User: The target is riboflavin kinase from Candidatus Roizmanbacteria, possibly just one domain of it: MTTFTSHQIKGRGRARKLGYPTINLEIPENLDLKEGVYGVQFMVDEKKYLGAMHYGPSPTFNDEEKTLEVFLIDLKDKAIPETNGKTLRINILKYLREILSFKDIDKLTNQIIEDIREIISLKDD

The starting binder is a nanobody: QVQLQESGGGLVQPGGSLRLSCAASGLSISDSDMSWYRQAPGKERELVATTRGGDGSTQYADSVKGRFTISRDNAKNTVSLQMNSLKPEDTAVYYCNLVKKVGIYYLEYWGQGTQVTVSS

In silico complex, binder last:
Amino acid sequence: MTTFTSHQIKGRGRARKLGYPTINLEIPENLDLKEGVYGVQFMVDEKKYLGAMHYGPSPTFNDEEKTLEVFLIDLKDKAIPETNGKTLRINILKYLREILSFKDIDKLTNQIIEDIREIISLKDD
Amino acid sequence: QVQLQESGGGLVQPGGSLRLSCAASGLSISDSDMSWYRQAPGKERELVATTRGGDGSTQYADSVKGRFTISRDNAKNTVSLQMNSLKPEDTAVYYCNLVKKVGIYYLEYWGQGTQVTVSS
Repeated sequence: MTTFTSHQIKGRGRARKLGYPTINLEIPENLDLKEGVYGVQFMVDEKKYLGAMHYGPSPTFNDEEKTLEVFLIDLKDKAIPETNGKTLRINILKYLREILSFKDIDKLTNQIIEDIREIISLKDD
Repeated sequence: QVQLQESGGGLVQPGGSLRLSCAASGLSISDSDMSWYRQAPGKERELVATTRGGDGSTQYADSVKGRFTISRDNAKNTVSLQMNSLKPEDTAVYYCNLVKKVGIYYLEYWGQGTQVTVSS
């Protein structure tokens, strides 16, 4: 089971107004992960959250620069945690799939639902 | 249904100018990254220019810096590419690309392309 720490950084040049809380993370120097989407446990201030993590290149630029981002799930009316300036701990639960782009909002929505369902099943382990 | 429609291509002499336009329908571009790509015969499609949603920052391929300018008009849901000092090497089909980020997920759409030919 891989666990690492990181800190929040600013995302690059993109709007964040879609109601899906995401946290951009500094990539640790020794991180040795396959690019893709992971189910993770996200920890801040001793509170635990479930998330889907993206590790890999930004699809909007040709420089192939990698990003590390966590999309928090299962908040159930919880407030989005305050993460700025804090040490964040990431526990990798499972590699889910490669990074995909979607040509259809219905397919994107279905993938989100499937990812959430799969990640939630991991916490019952 | 999301659609991207390019226009403004054509035949132009070296040193000339063209302005491409891309009209989006079915999706607002205001929070989307909009890009122009091009593909010459027998070559891979390459990024030409990008304008990001949010802060509106831009980035250009080295081969077009100083000659091409990307701009967006969120109210009209369009992105444009002003191409000056055109060279024969700029001959290609130019494609409009839209990427919308939803959390860690991406929607991506492509236009059908418009031909630009730079020839004497």

Where does it sit?

Expert: Its CDR3 loop lies against the target's strands around His54, Glu69 and Phe71, a helical stretch from Ile105 to Asp115, and the backbone of Phe102. CDR1 and CDR2 meet target loops carrying Arg12, Arg14 and Phe61. Numbering is sequential along each chain, not an antibody scheme. All structures and binding changes here are computed predictions, not observations.

User: What does Lys101→Asn do?

Expert: Binder Lys101 rests against target Arg14 and forms a salt bridge with Glu69. The design ranks worse than the start, which remains the incumbent. Asparagine hydrogen-bonds to Arg14, but that probably cannot repay the lost charge pair.

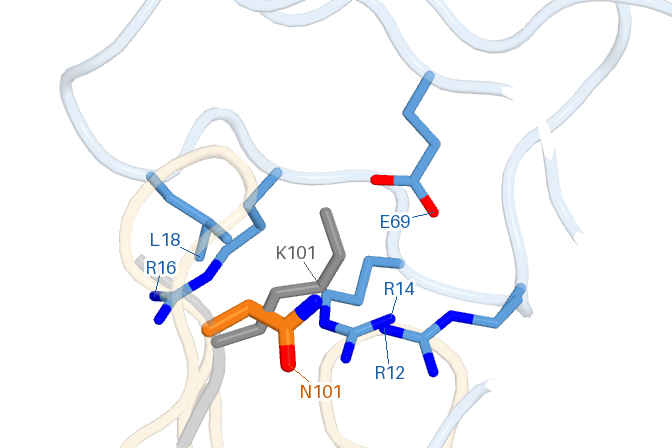
Lys101→Asn, with the old side chain gray, the new one orange, and target residues including Arg14 and Glu69 blue. Only one of the repeated predictions is pictured each time, with dashes for its possible hydrogen bonds; the description keeps to bonds found in a majority of the models.

User: And Gly54→Ala, in CDR2?

Expert: The glycine only grazes target Gly13 and Arg14. This design scores level with the incumbent and is not kept. Alanine meets target Gly13, and binder Tyr37 reaches target Phe61, without evident benefit.

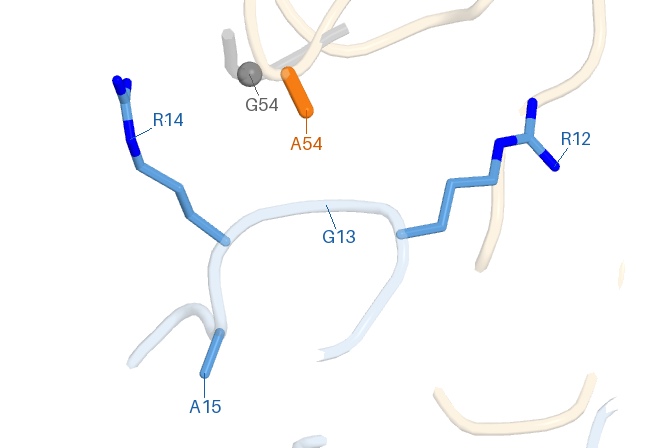
Gly54→Ala beside target Gly13 and Arg14.

User: What about Val102→Ile, Tyr105→His and Tyr106→Asp together?

Expert: In CDR3, Val102 touches target Tyr20 and Leu108. Tyr105 lies against target Phe71, Leu108 and Ile112 and hydrogen-bonds to Asp115, while Tyr106 covers target His54, Pro59 and Ser101. The design ranks far worse. No reliable pose emerges, perhaps because both large rings give way to smaller, more polar groups.

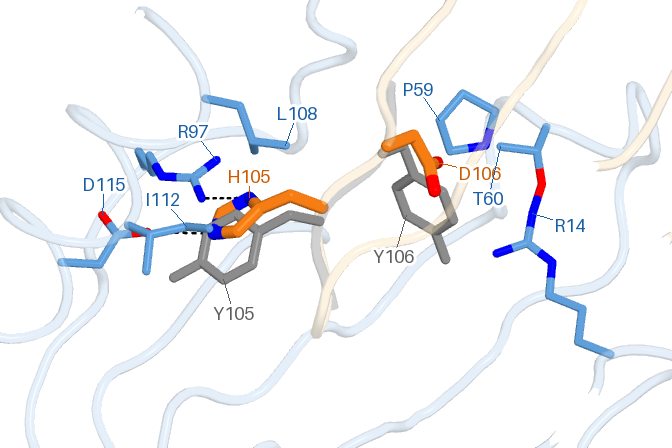
Tyr105→His and Tyr106→Asp near target Pro59, Leu108 and Asp115.

User: Asp33→Thr, Tyr105→Pro and Tyr106→Phe?

Expert: Besides those same tyrosines, this changes CDR1's salt bridge partner for target Arg14. It scores far below the incumbent. The binder's placement becomes uncertain; proline may distort CDR3, but its effect is not isolated.

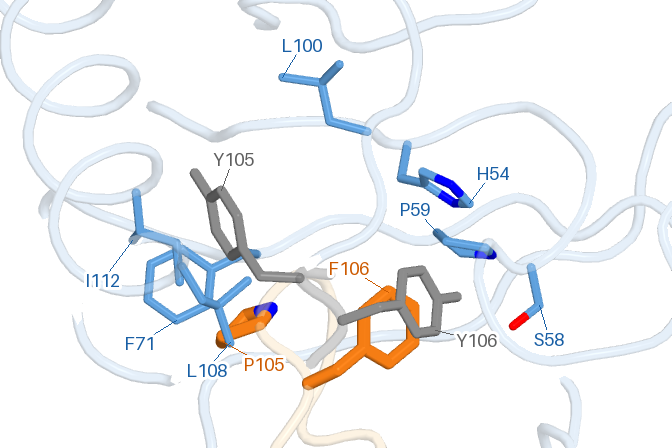
Tyr106→Phe and Tyr105→Pro with target His54, Pro59 and Phe71.

User: How do Arg52→Glu, Gly103→Leu and Tyr106→Phe fare?

Expert: Arg52 in CDR2 contacts target Arg12 and Phe61, Gly103 in CDR3 skims target Tyr20, Thr22 and Glu69, and Tyr106 sits as before. The design ranks better and becomes the incumbent. Leu103 nestles against target Thr22, Phe71 and Ile112. Phe106 keeps the tyrosine's contacts and adds target Ser58, while Glu52 only brushes its old partners. Filling hydrophobic space and removing a positive charge near target Arg12 could both help, though the credit cannot be divided.

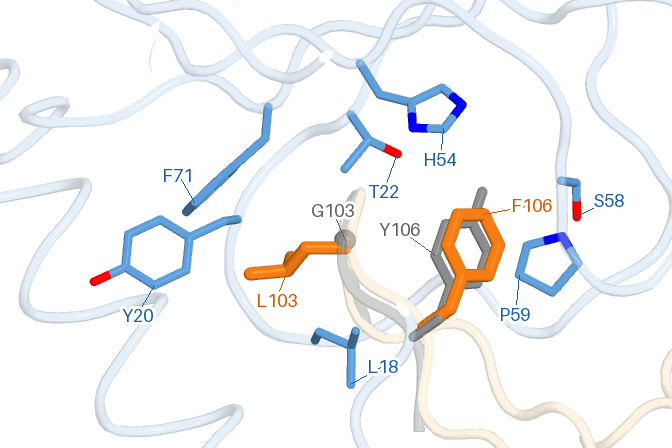
Tyr106→Phe and Gly103→Leu among target Thr22, His54, Ser58 and Phe71.

User: Asp33→Asn, Phe106→Leu and Leu107→Lys?

Expert: Asp33 engages target Arg14 and Thr60, Phe106 covers the target's His54 patch, and Leu107 meets target Phe102, Ile105 and Leu108. The result falls far below the incumbent, with no dependable pose. Losing a salt bridge and a ring while putting charge on a hydrophobic surface may all contribute.

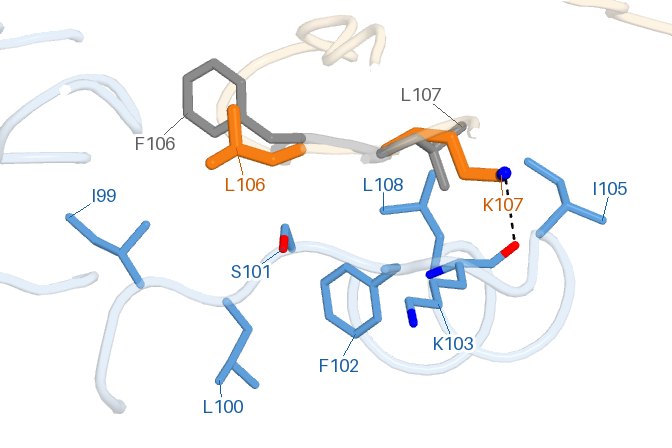
Phe106→Leu and Leu107→Lys near target Phe102, Ile105 and Leu108.

User: What happens with Thr50→Gly?

Expert: In the incumbent, this CDR2 threonine has no consistent target contact. The design scores above the incumbent and replaces it. Glycine hardly reaches target Phe61, but binder Ser35 and Leu47 now contact that ring, and Glu52 hydrogen-bonds to target Asn62. Removing the side chain probably lets this target loop settle closer.

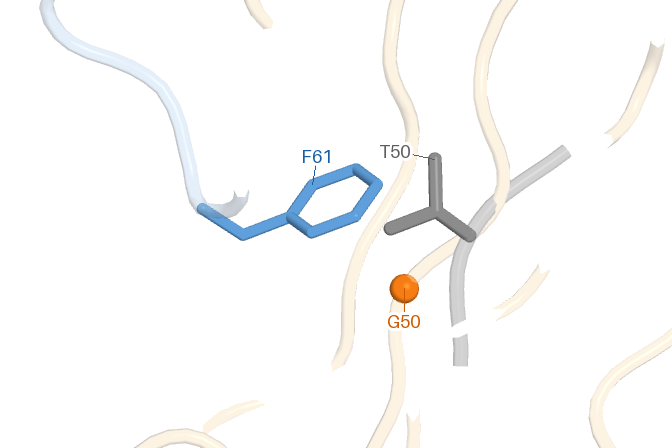
Thr50→Gly beside target Phe61.

User: And Phe106→Leu alone?

Expert: The ring lies against target His54, Ser58, Pro59 and Ser101. Leucine ranks far worse. It keeps the backbone hydrogen bond to target Phe102 but loses His54 and Ser58, and hydrogen bonds to target Thr60 and Asn62 disappear elsewhere. The patch seems to need a broad, flat ring.

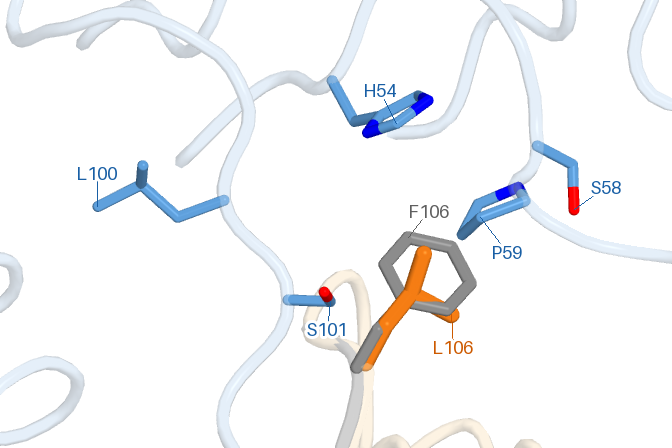
Phe106→Leu with target His54, Ser58 and Pro59.

User: Glu108→Ser, further along CDR3?

Expert: Glu108 hydrogen-bonds to target Ser101 and pairs its backbone with target Phe102. The ranking is essentially unchanged, so the incumbent stays. Serine retains only the backbone bond, suggesting the Ser101 contact is dispensable.

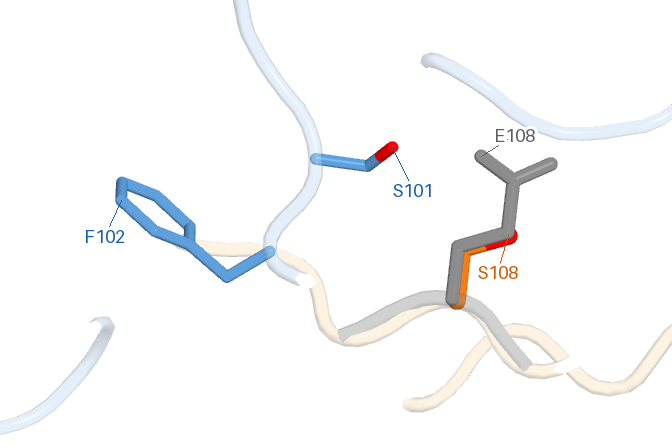
Glu108→Ser beside target Ser101 and Phe102.

User: What of Met34→Asp, Gly50→Ala and Lys100→Tyr?

Expert: Met34 in CDR1 and Gly50 lightly touch target Phe61; Lys100 in CDR3 has no stable partner. This scores below the incumbent. Ala50 contacts Phe61 and CDR3 gains backbone bonds to target Arg16, but Asp33 loses its salt bridge and Glu52 its bond to target Asn62. Alanine may crowd the loop, and aspartate at a normally buried position may unsettle the nanobody.

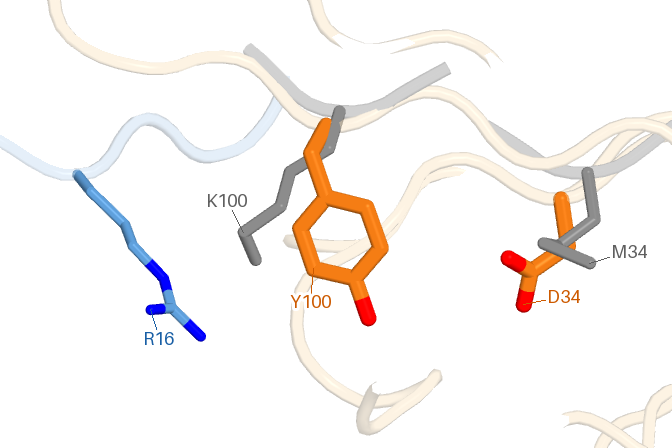
Lys100→Tyr and Met34→Asp with target Arg16.

User: Ser35→Phe, Tyr105→Val and Tyr109→Trp?

Expert: Ser35 touches target Phe61, Tyr105 spans target Phe71 to Asp115, and Tyr109 skirts target Lys103 through Ile105. The design ranks far worse and has no trustworthy pose. Valine is plausibly too short for that span, and the new phenylalanine could obstruct target Phe61.

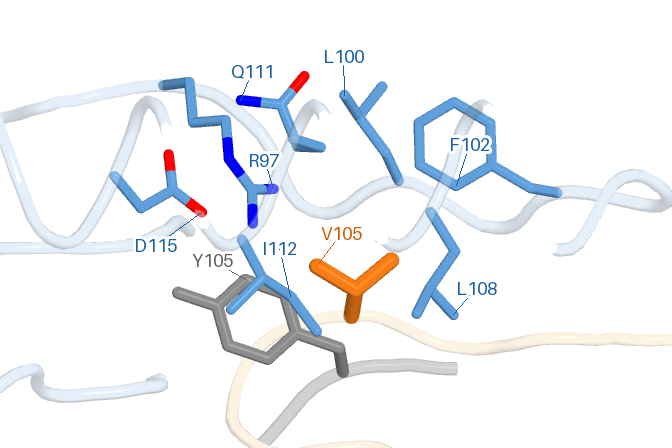
Tyr105→Val near target Leu108, Ile112 and Asp115.

User: How about Leu103→Phe, Tyr105→Arg and Phe106→Lys?

Expert: Leu103 and Tyr105 share target Phe71, and Phe106 covers target His54 and Pro59. These substitutions score far below the incumbent. The contacts cannot be placed with confidence, but burying positive charges in this largely hydrophobic area is probably costly.

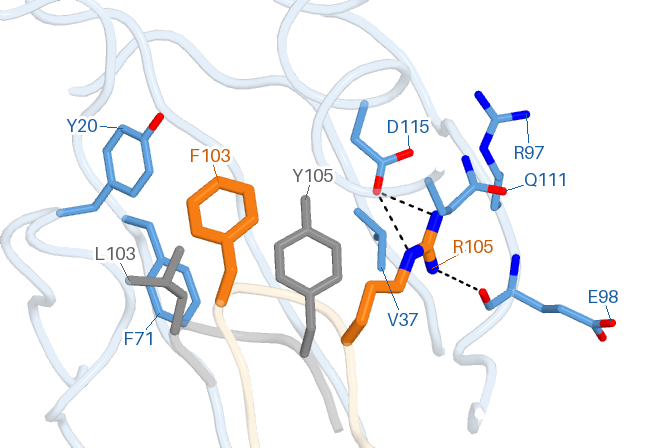
Tyr105→Arg and Leu103→Phe among target Phe71, Arg97 and Asp115.

User: Asp31→Glu, Val102→Ser and Tyr105→Phe?

Expert: Asp31 in CDR1 grazes target Arg14, Val102 touches target Leu108, and Tyr105 hydrogen-bonds to target Asp115. The combination ranks far worse, leaving the pose unresolved. Losing the tyrosine hydroxyl may matter, as may losing valine's hydrophobic contact.

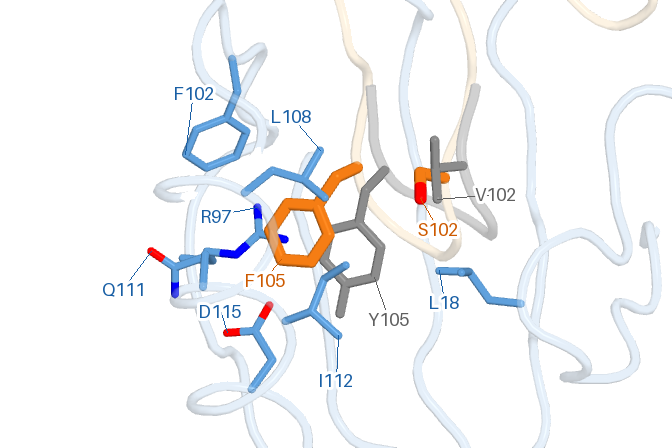
Tyr105→Phe and Val102→Ser with target Leu108 and Asp115.

User: What do Glu52→Asp, Leu103→Met and Leu107→Phe give?

Expert: Glu52 now forms a salt bridge with target Arg12 and contacts Phe61 and Asn62. Leu103 meets target Thr22 and Phe71, and Leu107 meets target Phe102, Ile105 and Leu108. The design lands far below the incumbent. Asp52 adds a salt bridge to target Arg14, but the new residues lose touch with target Phe61, Thr22 and Leu108, respectively. Shape may count for more than an extra charge pair.

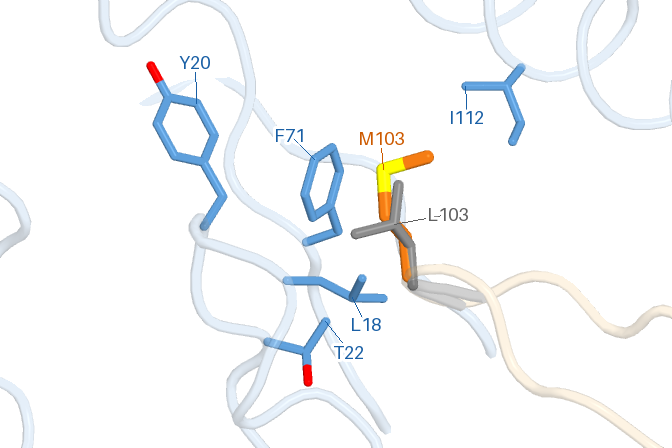
Leu103→Met near target Thr22, Phe71 and Ile112.

User: Asp31→Tyr, Gly50→Leu and Leu103→Thr?

Expert: Asp31 and Gly50 make glancing contact with target Arg14 and Phe61, while Leu103 lies on target Thr22 and Phe71. It ranks far worse. Tyr31 reaches target Lys17, and Thr103 keeps only Phe71. Leu50 contacts Phe61 while binder Asp33 and Ser35 lose it, suggesting that bulk pushes the ring away.

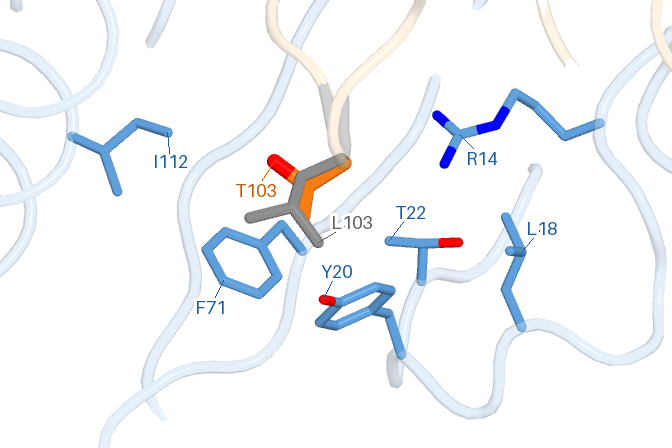
Leu103→Thr near target Thr22 and Phe71.

User: And Phe106→Ile?

Expert: Phe106 spans target His54, Ser58, Pro59 and Ser101. Isoleucine scores below the incumbent. Like leucine, it loses His54 and Ser58, so hydrophobicity alone appears insufficient.

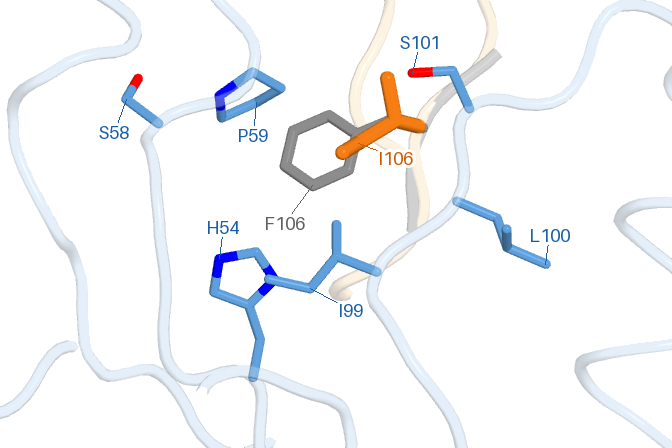
Phe106→Ile with target His54, Ser58 and Pro59.

User: Asp31→Ala by itself?

Expert: Asp31 is only just within reach of target Arg14. The design ranks about even and is not adopted. Alanine makes no lasting contact, consistent with a peripheral position.

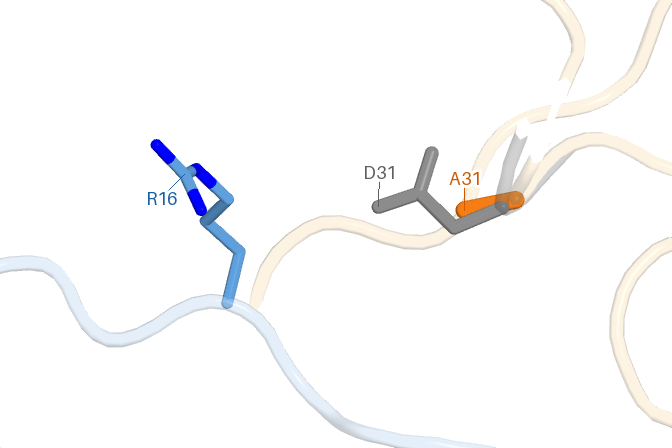
Asp31→Ala near target Arg16.

User: What about Glu108→Tyr?

Expert: The glutamate bonds to target Ser101 and, through its backbone, Phe102. Tyrosine ranks worse. It keeps the backbone bond and lies along target Ser101, Phe102 and Lys103. Serine also loses the Ser101 hydrogen bond, without penalty, so the contacts do not explain this result.

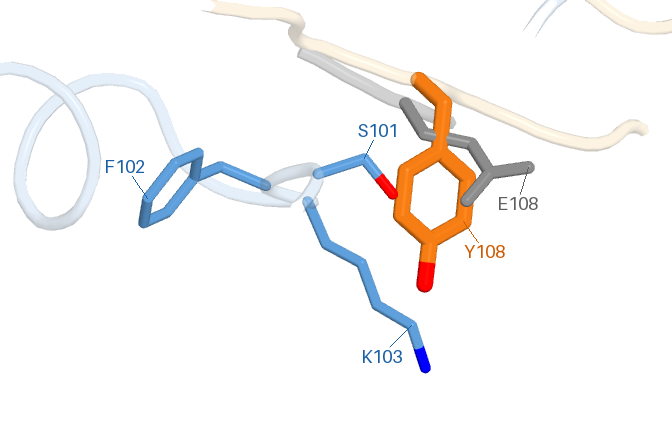
Glu108→Tyr beside target Ser101, Phe102 and Lys103.

User: Which design is best overall?

Expert: The one carrying Thr50→Gly, Arg52→Glu, Gly103→Leu and Tyr106→Phe. It ranks far better than the start, and its interface is predicted with confidence. Its sequence is: QVQLQESGGGLVQPGGSLRLSCAASGLSISDSDMSWYRQAPGKERELVAGTEGGDGSTQYADSVKGRFTISRDNAKNTVSLQMNSLKPEDTAVYYCNLVKKVLIYFLEYWGQGTQVTVSS

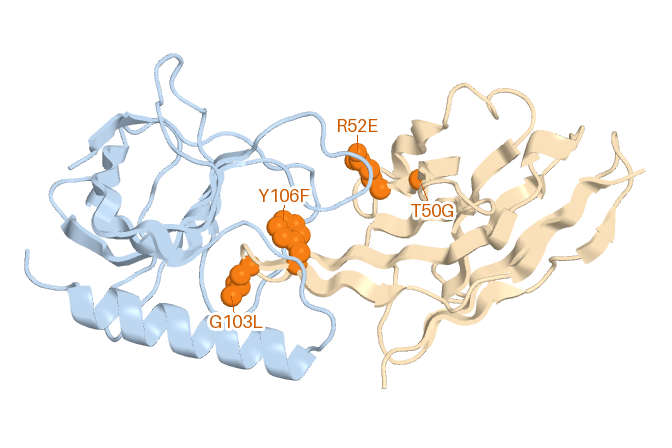
The final complex, target pale blue and binder pale orange, with side chains that differ from the start as orange spheres.

User: What does this target want from a binder?

Expert: The predictions favor a hydrophobic CDR3: Leu103 and Ile104 against target Phe71, Val102 and Leu107 against target Leu108, and an aromatic ring at 106 over target His54 and Pro59. The backbones of binder 106 and 108 pair with target Phe102. Tyr105, reaching target Asp115, also looks important, although it is only ever replaced alongside other residues.

Around that core, they favor complementary charges: Lys101 for target Glu69 and, with less direct support, Asp33 for target Arg14 and Glu52 for target Arg12. Glycine at 50 appears to leave room for target Phe61.

They disfavor aliphatic replacements at 106, asparagine at 101 and tyrosine at 108. Judging from combined substitutions, bulk at 50 and charge at 105 through 107 are also best avoided.